The surface this binder covers is the face of a β-sheet on 30S ribosomal protein S6 from Deinococcus, together with the adjoining loops and the C-terminal tail. Hydrophobic side chains lie across the sheet, and arginines ring its edges. The binder, a 79-residue minibinder, lays its own strands against that face. All structures and effects on binding here are computed, not measured.

The target sequence is: MNQYDLNLILNPNLSAEQLQTEREYIETAVKNAGAEITNLDDVGNRRLAYAVGKDREGYYLMYTIRAGGNPERDIATSLRLRDNVRRILVVRDRPEQRTKKA

The starting binder is: GEIIKVELDEDTVFVKNIPGTDRRSYLFNVSEDDWKEFKKEPEGILELTINGKRYRGFYQVDPDSDDHLVYATLYEELN

The predicted pose of the binder on its target:
């Protein structure tokens, strides 16, 4: 059983209704990949260090998910179908002691 | 291998507290030139400079994407 961070940047100009639609799609994509959402940090709009097309901001959603398998590719593949999901990063959570400097 | 070095403005970095610890993770995007380096090794060590403060951390990226997103957990402040 592994824990993952699912980090998403969405279109910054979504209405509340559009945002809810994307969140429901994300939840379904996670479930279909055999995973479970255990936490959501709905960050909201933040500046980007480098522009994405014409956008200098993005809407951040950061999920913690749990899975017995390796859901990364399935989640990313499903979410790339959504035009409003601009950026996707799924990383496996690691104990901090194993990630100390080389 | 060289340690990848990135400099960012404070307001372009999202900070996430890691539950059950006093450690923090950072999410940010990078330039296309820096991205080429991250894709070569999808996990590794970076130096991140924020507001003149230098940090060392462990990063992860998705090498199969063009999202230019980096997730980093910082474990040492350098000077």

Every swap is in the binder, and each candidate is built on the running best and compared with it.

The first swap is L69I, and the variant's predicted affinity for the target decreases. L69, on the binder's sixth strand, rests against target I9, R87 and L89. Isoleucine is equally hydrophobic but branches nearer the backbone. The model cannot place this candidate reliably, so a poorer fit is only an inference.

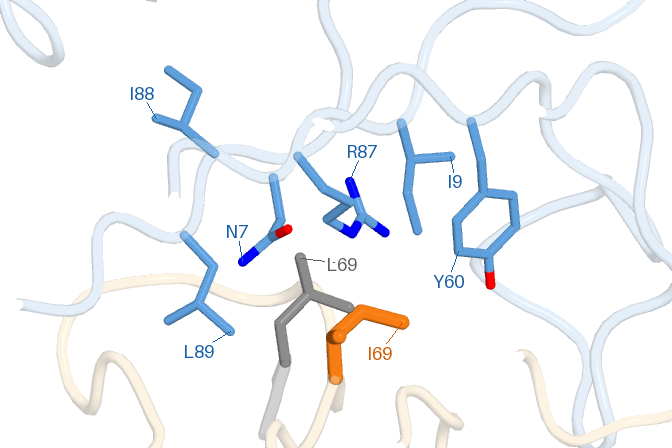
L69I near target I9, R87 and L89, with the old side chain in gray, the new one in orange and target residues in blue. In every panel, a dashed line is a polar contact in that particular model; the text follows the consensus of the predictions, so the two can differ.

After Q60W, modelled binding moves downward. Q60, on the fifth strand, touches target V91 and hydrogen-bonds to the backbone of R92. No dependable complex emerges with tryptophan, whose bulky ring may be unable to reproduce that polar contact.

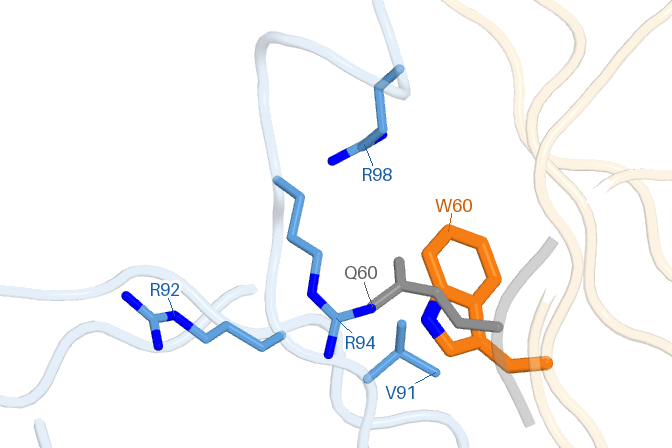
Q60W with target V91, R92 and R94.

R23V makes the binder much stickier in the prediction. The loop arginine has no lasting partner, whereas valine settles against target R98. Removing a positive charge near that arginine plausibly helps, as may the new nonpolar contact. Although binder Y71 loses target N7 and binder Y75 loses target K101, V23 is carried forward.

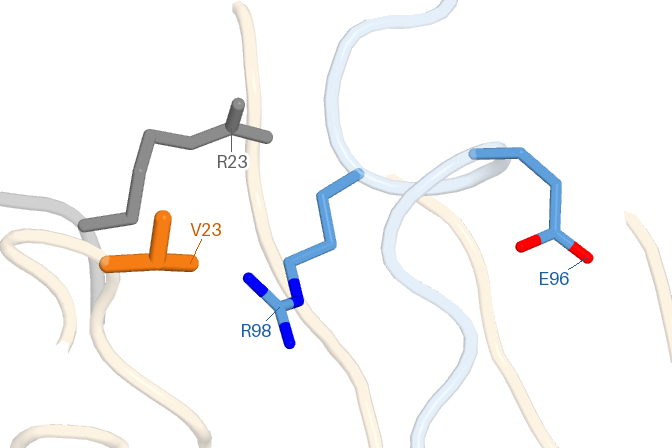
R23V with target E96 and R98.

Variant D67E is predicted to be a severely compromised binder. D67, in a loop, forms a salt bridge with target R80, leans on R87 and hydrogen-bonds to the backbone of I88. Glutamate keeps R80 and adds bonds to R87, but gives up I88. The shorter side chain's geometry seems to matter more than an extra charge pair.

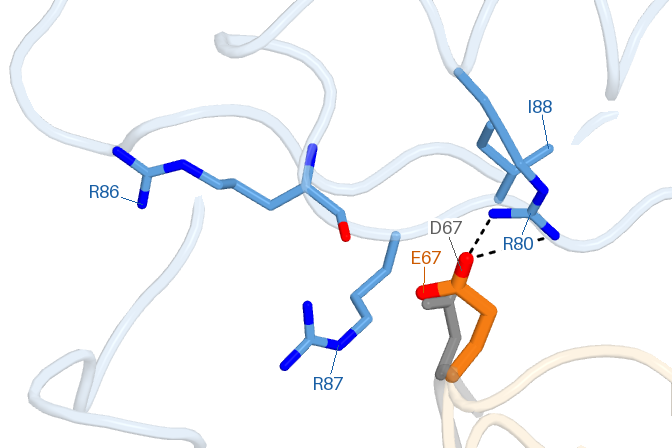
D67E with target R80, R87 and I88.

With S65P, predicted affinity falls sharply. S65, in the same loop, hydrogen-bonds to target R80, which proline only grazes. Proline lacks the hydroxyl and constrains the backbone, and either could explain a loss that small gains elsewhere do not offset.

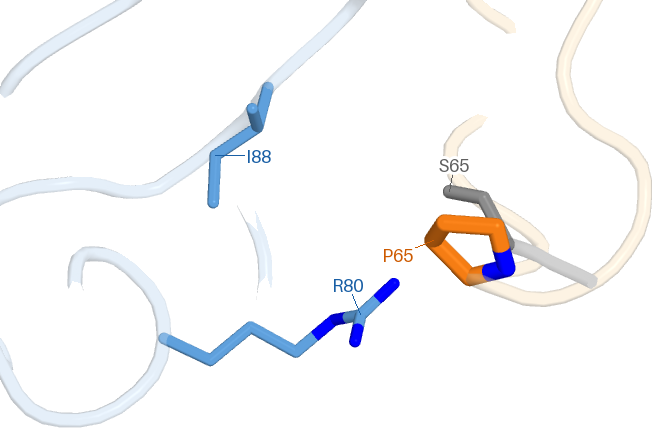
S65P with target R80 and I88.

Per the model, L27M sends binding far downward. L27, on the third strand, nestles among target N7, Y60 and M62. The methionine candidate has no trustworthy placement, so I can only suggest that this spot prefers a compact, branched side chain to a long, flexible one.

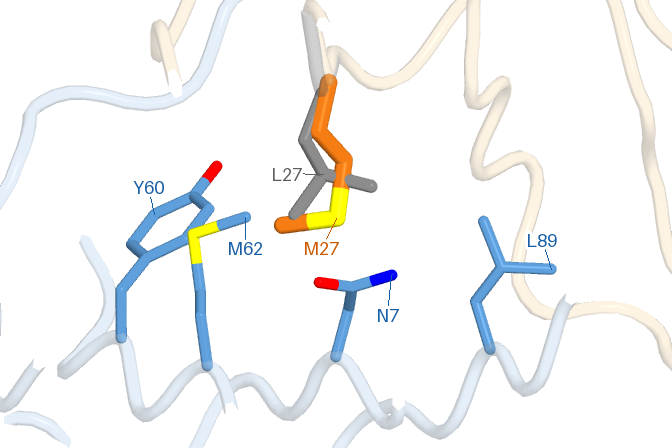
L27M with target N7, Y60 and M62.

S31E leaves the binder much less sticky in the model. Both serine and glutamate lie against target Y50 from this loop position, and binder Y75 even regains target K101. The contacts do not explain the drop.

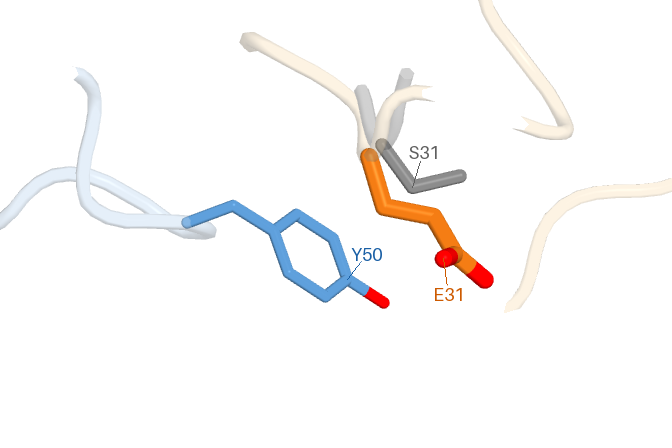
S31E with target Y50.

Variant L69Q is expected to be a much weaker binder. It puts a polar amide where leucine meets target I9, R87 and L89, and the predicted complex is unreliable. Taken with isoleucine, this suggests that the position needs both leucine's hydrophobicity and its shape.

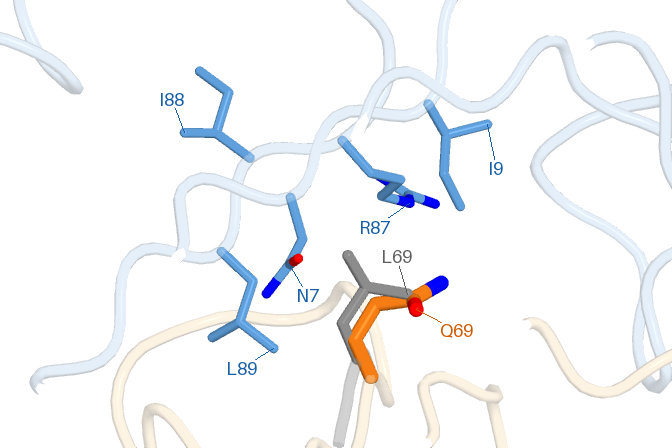
L69Q with target I9, R87 and L89.

The N29D variant's computed affinity increases. On the third strand, aspartate keeps asparagine's hydrogen bonds to the backbone of target A49 and Y50, trades contact with Y50 for L48 and A49, and forms a salt bridge with R87. That charge pair is a likely contributor. Binder V13 and F14 also engage target R46, while binder D11 lets go of target R47. D29 joins the running best.

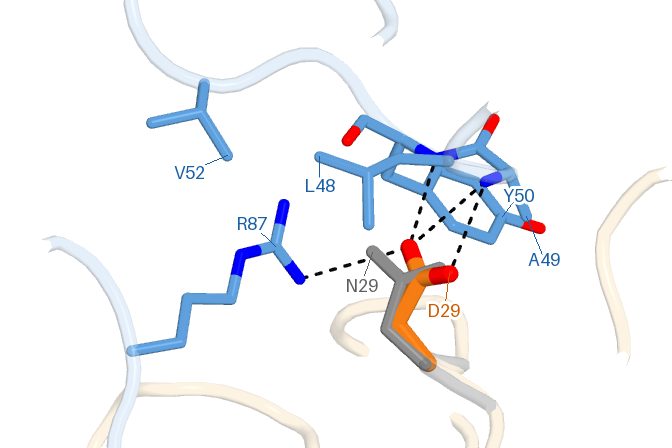
N29D with target L48, A49, Y50 and R87.

After D67N, predicted binding moves steeply downward. Asparagine retains the contacts with target R87 and I88 but cannot form the R80 salt bridge, and binder S65 loses its bond to R80 too. Glutamate keeps the charge and asparagine the length, so the site appears to need both.

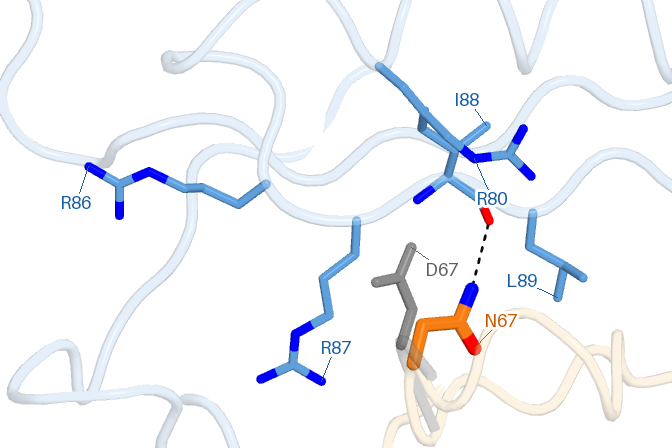
D67N with target R80, R87 and I88.

F14H renders the modelled binder less sticky. F14, on the second strand, spans target V43, R46, Y60 and M62, while histidine reaches only V43 and M62. A more polar ring probably suits this largely hydrophobic patch less well, even though binder D11 recovers its salt bridge to target R47.

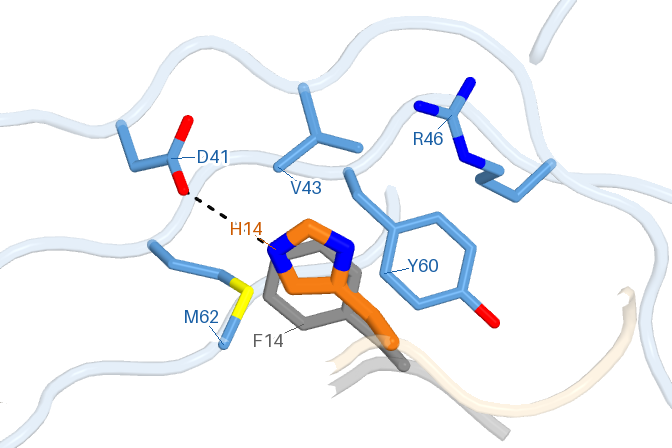
F14H with target V43, R46, Y60 and M62.

Variant D62E is predicted to bind about as well as the running best. Either acid only brushes target L89 from this loop, so the extra length has little to alter. Aspartate stays.

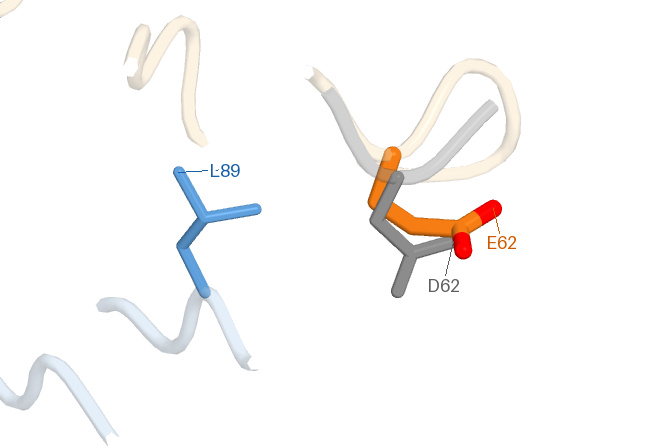
D62E with target L89.

With I18P, computed affinity decreases. Proline preserves this loop's contact with target R98, but farther away binder V13 and F14 lose target R46, and binder F58 loses target R94. The stiffer loop may shift how the binder sits.

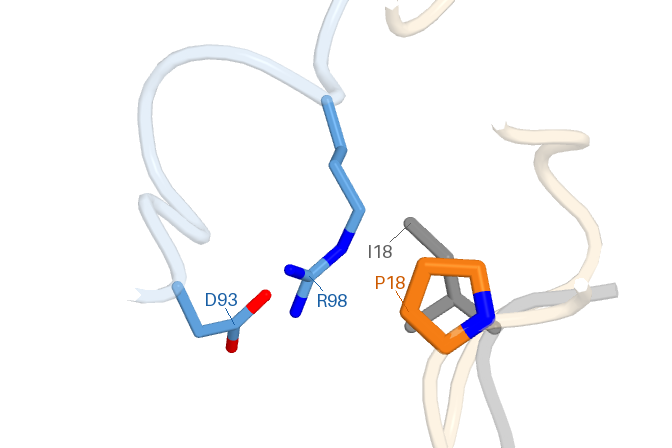
I18P with target D93 and R98.

Per the model, binding after V70Y drops a long way. V70, on the sixth strand, makes only glancing contact with target L89, and the tyrosine candidate cannot be positioned with any certainty. A large ring may disturb the binder's own packing, though the contacts cannot tell us.

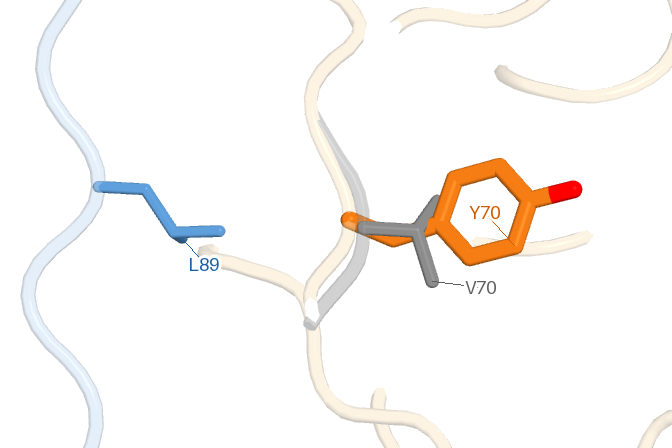
V70Y with target L89.

Together, F14I and D29L make the binder stickier in the prediction. I14 meets the same target residues as phenylalanine: V43, R46, Y60 and M62. L29 gives up aspartate's backbone hydrogen bonds and salt bridge and instead tucks against target I9, L48 and R87. Elsewhere, binder K16 moves its salt bridge from target D5 to D41, and binder D11 regains target R47. Better hydrophobic packing is a reasonable reading, but neither swap can be credited alone. Both are carried forward.

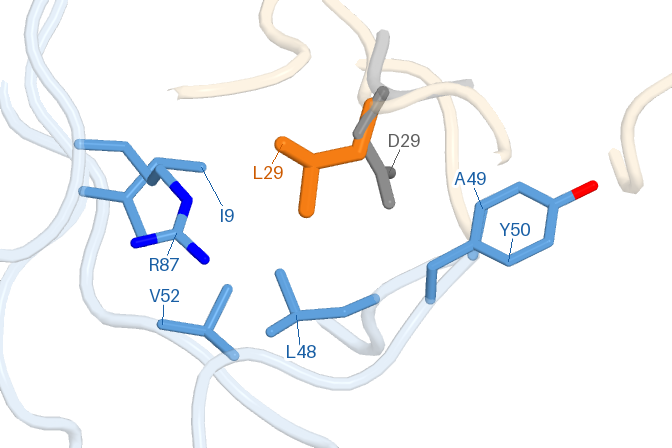
D29L with target I9, L48, A49, Y50 and R87.

Variant E43Y behaves in the model as roughly equivalent to the running best. E43, on the fourth strand, forms a salt bridge with target R94, whereas tyrosine merely skims R94 and Q97. The bridge may be worth little, or a new one between binder E76 and target K100 may compensate. Glutamate stays.

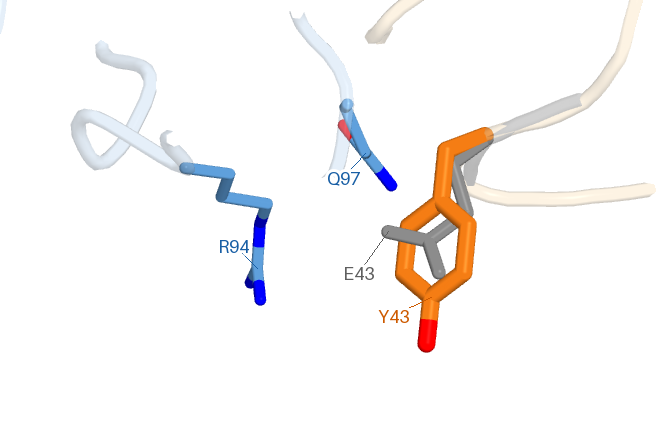
E43Y with target R94 and Q97.

The L29W variant's predicted affinity plunges. Leucine fits among target I9, L48 and R87, but with tryptophan the model finds no convincing arrangement. Since the smaller asparagine, aspartate and leucine are all accommodated, the indole is probably too big.

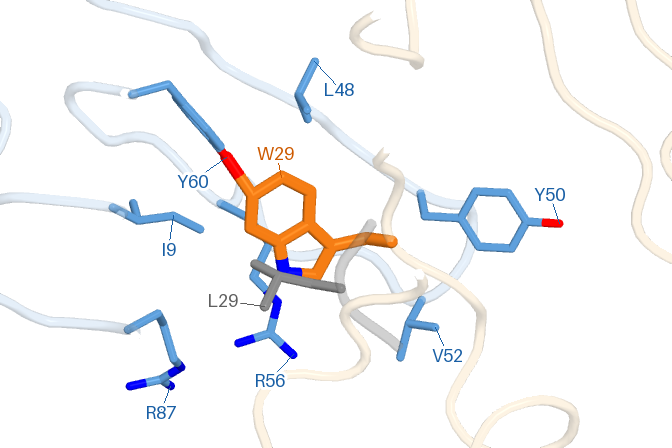
L29W with target I9, L48, Y50 and R87.

After F58H, modelled binding moves neither up nor down to speak of. F58, on the fifth strand, touches target Q97, while histidine finds no consistent partner and binder Q60 loses a hydrogen bond to target R94. These contacts seem dispensable, and phenylalanine stays.

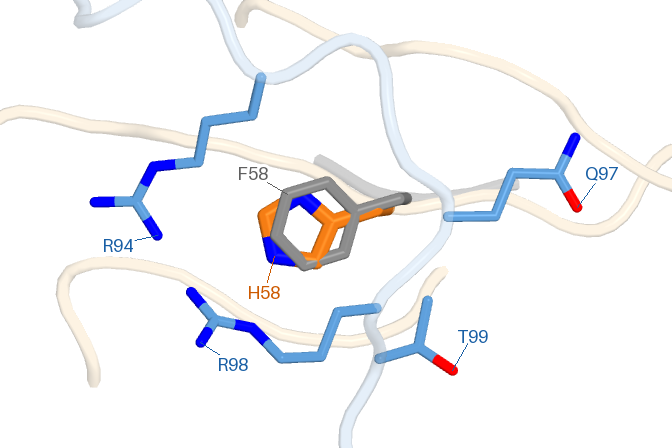
F58H with target R94 and Q97.

L29Y with D67T leaves the binder far less sticky, by prediction. Y29 keeps target I9 and L48 but exchanges R87 for V52. T67 still touches target R87, but loses the R80 salt bridge and the hydrogen bonds to R87 and I88. Both changes echo earlier losses at these positions, and their shares cannot be separated.

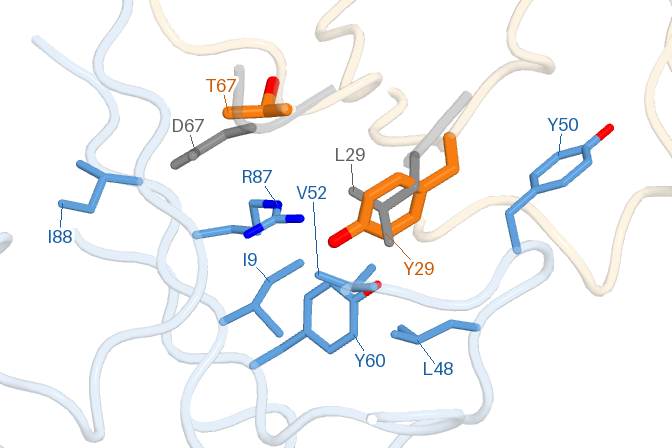
L29Y and D67T with target I9, L48, V52, R87 and I88.

The best design overall carries F14I, R23V and N29L, the last reached by way of aspartate. It is predicted to bind far better than the starting design, and the model is confident of its interface.

Its sequence is: GEIIKVELDEDTVIVKNIPGTDVRSYLFLVSEDDWKEFKKEPEGILELTINGKRYRGFYQVDPDSDDHLVYATLYEELN

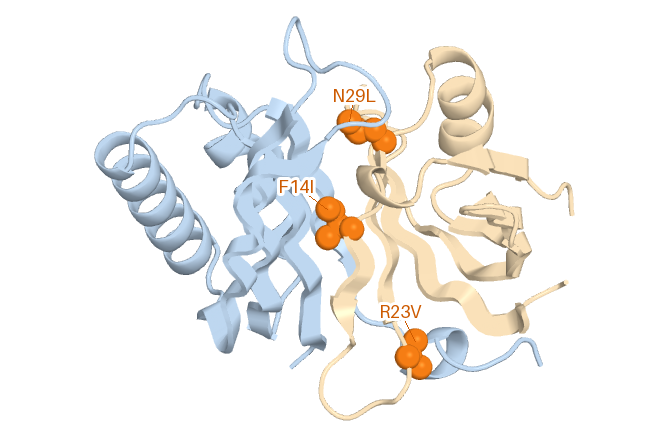
The final complex, with the target in pale blue, the binder in pale orange and side chains that differ from the start as orange spheres.

Against this target, the predictions favor a closely fitted hydrophobic center. That means leucine at binder positions 27 and 69, facing target Y60 and M62 on one side and R87 and L89 on the other, and a nonpolar side chain at 14, over target V43 and M62. Position 29 does well with aspartate pairing to target R87, or with leucine against target I9 and L48 when I14 accompanies it.

At the rim, they favor specific polar contacts. Binder D67 should stay aspartate to hold both target R80 and the I88 backbone, with S65 also bonding to R80, and binder Q60 should stay to reach the backbone of target R92. Near target R98, they prefer valine at 23 and isoleucine at 18. Binder positions 43, 58 and 62 tolerate the swaps tried.

What the predictions argue against is large aromatics at binder positions 29, 60 and 70, prolines at 18 and 65, polar replacements at 14 and 69, glutamate at 31 and arginine at 23. Even conservative swaps at 27, 67 and 69 are predicted to weaken binding.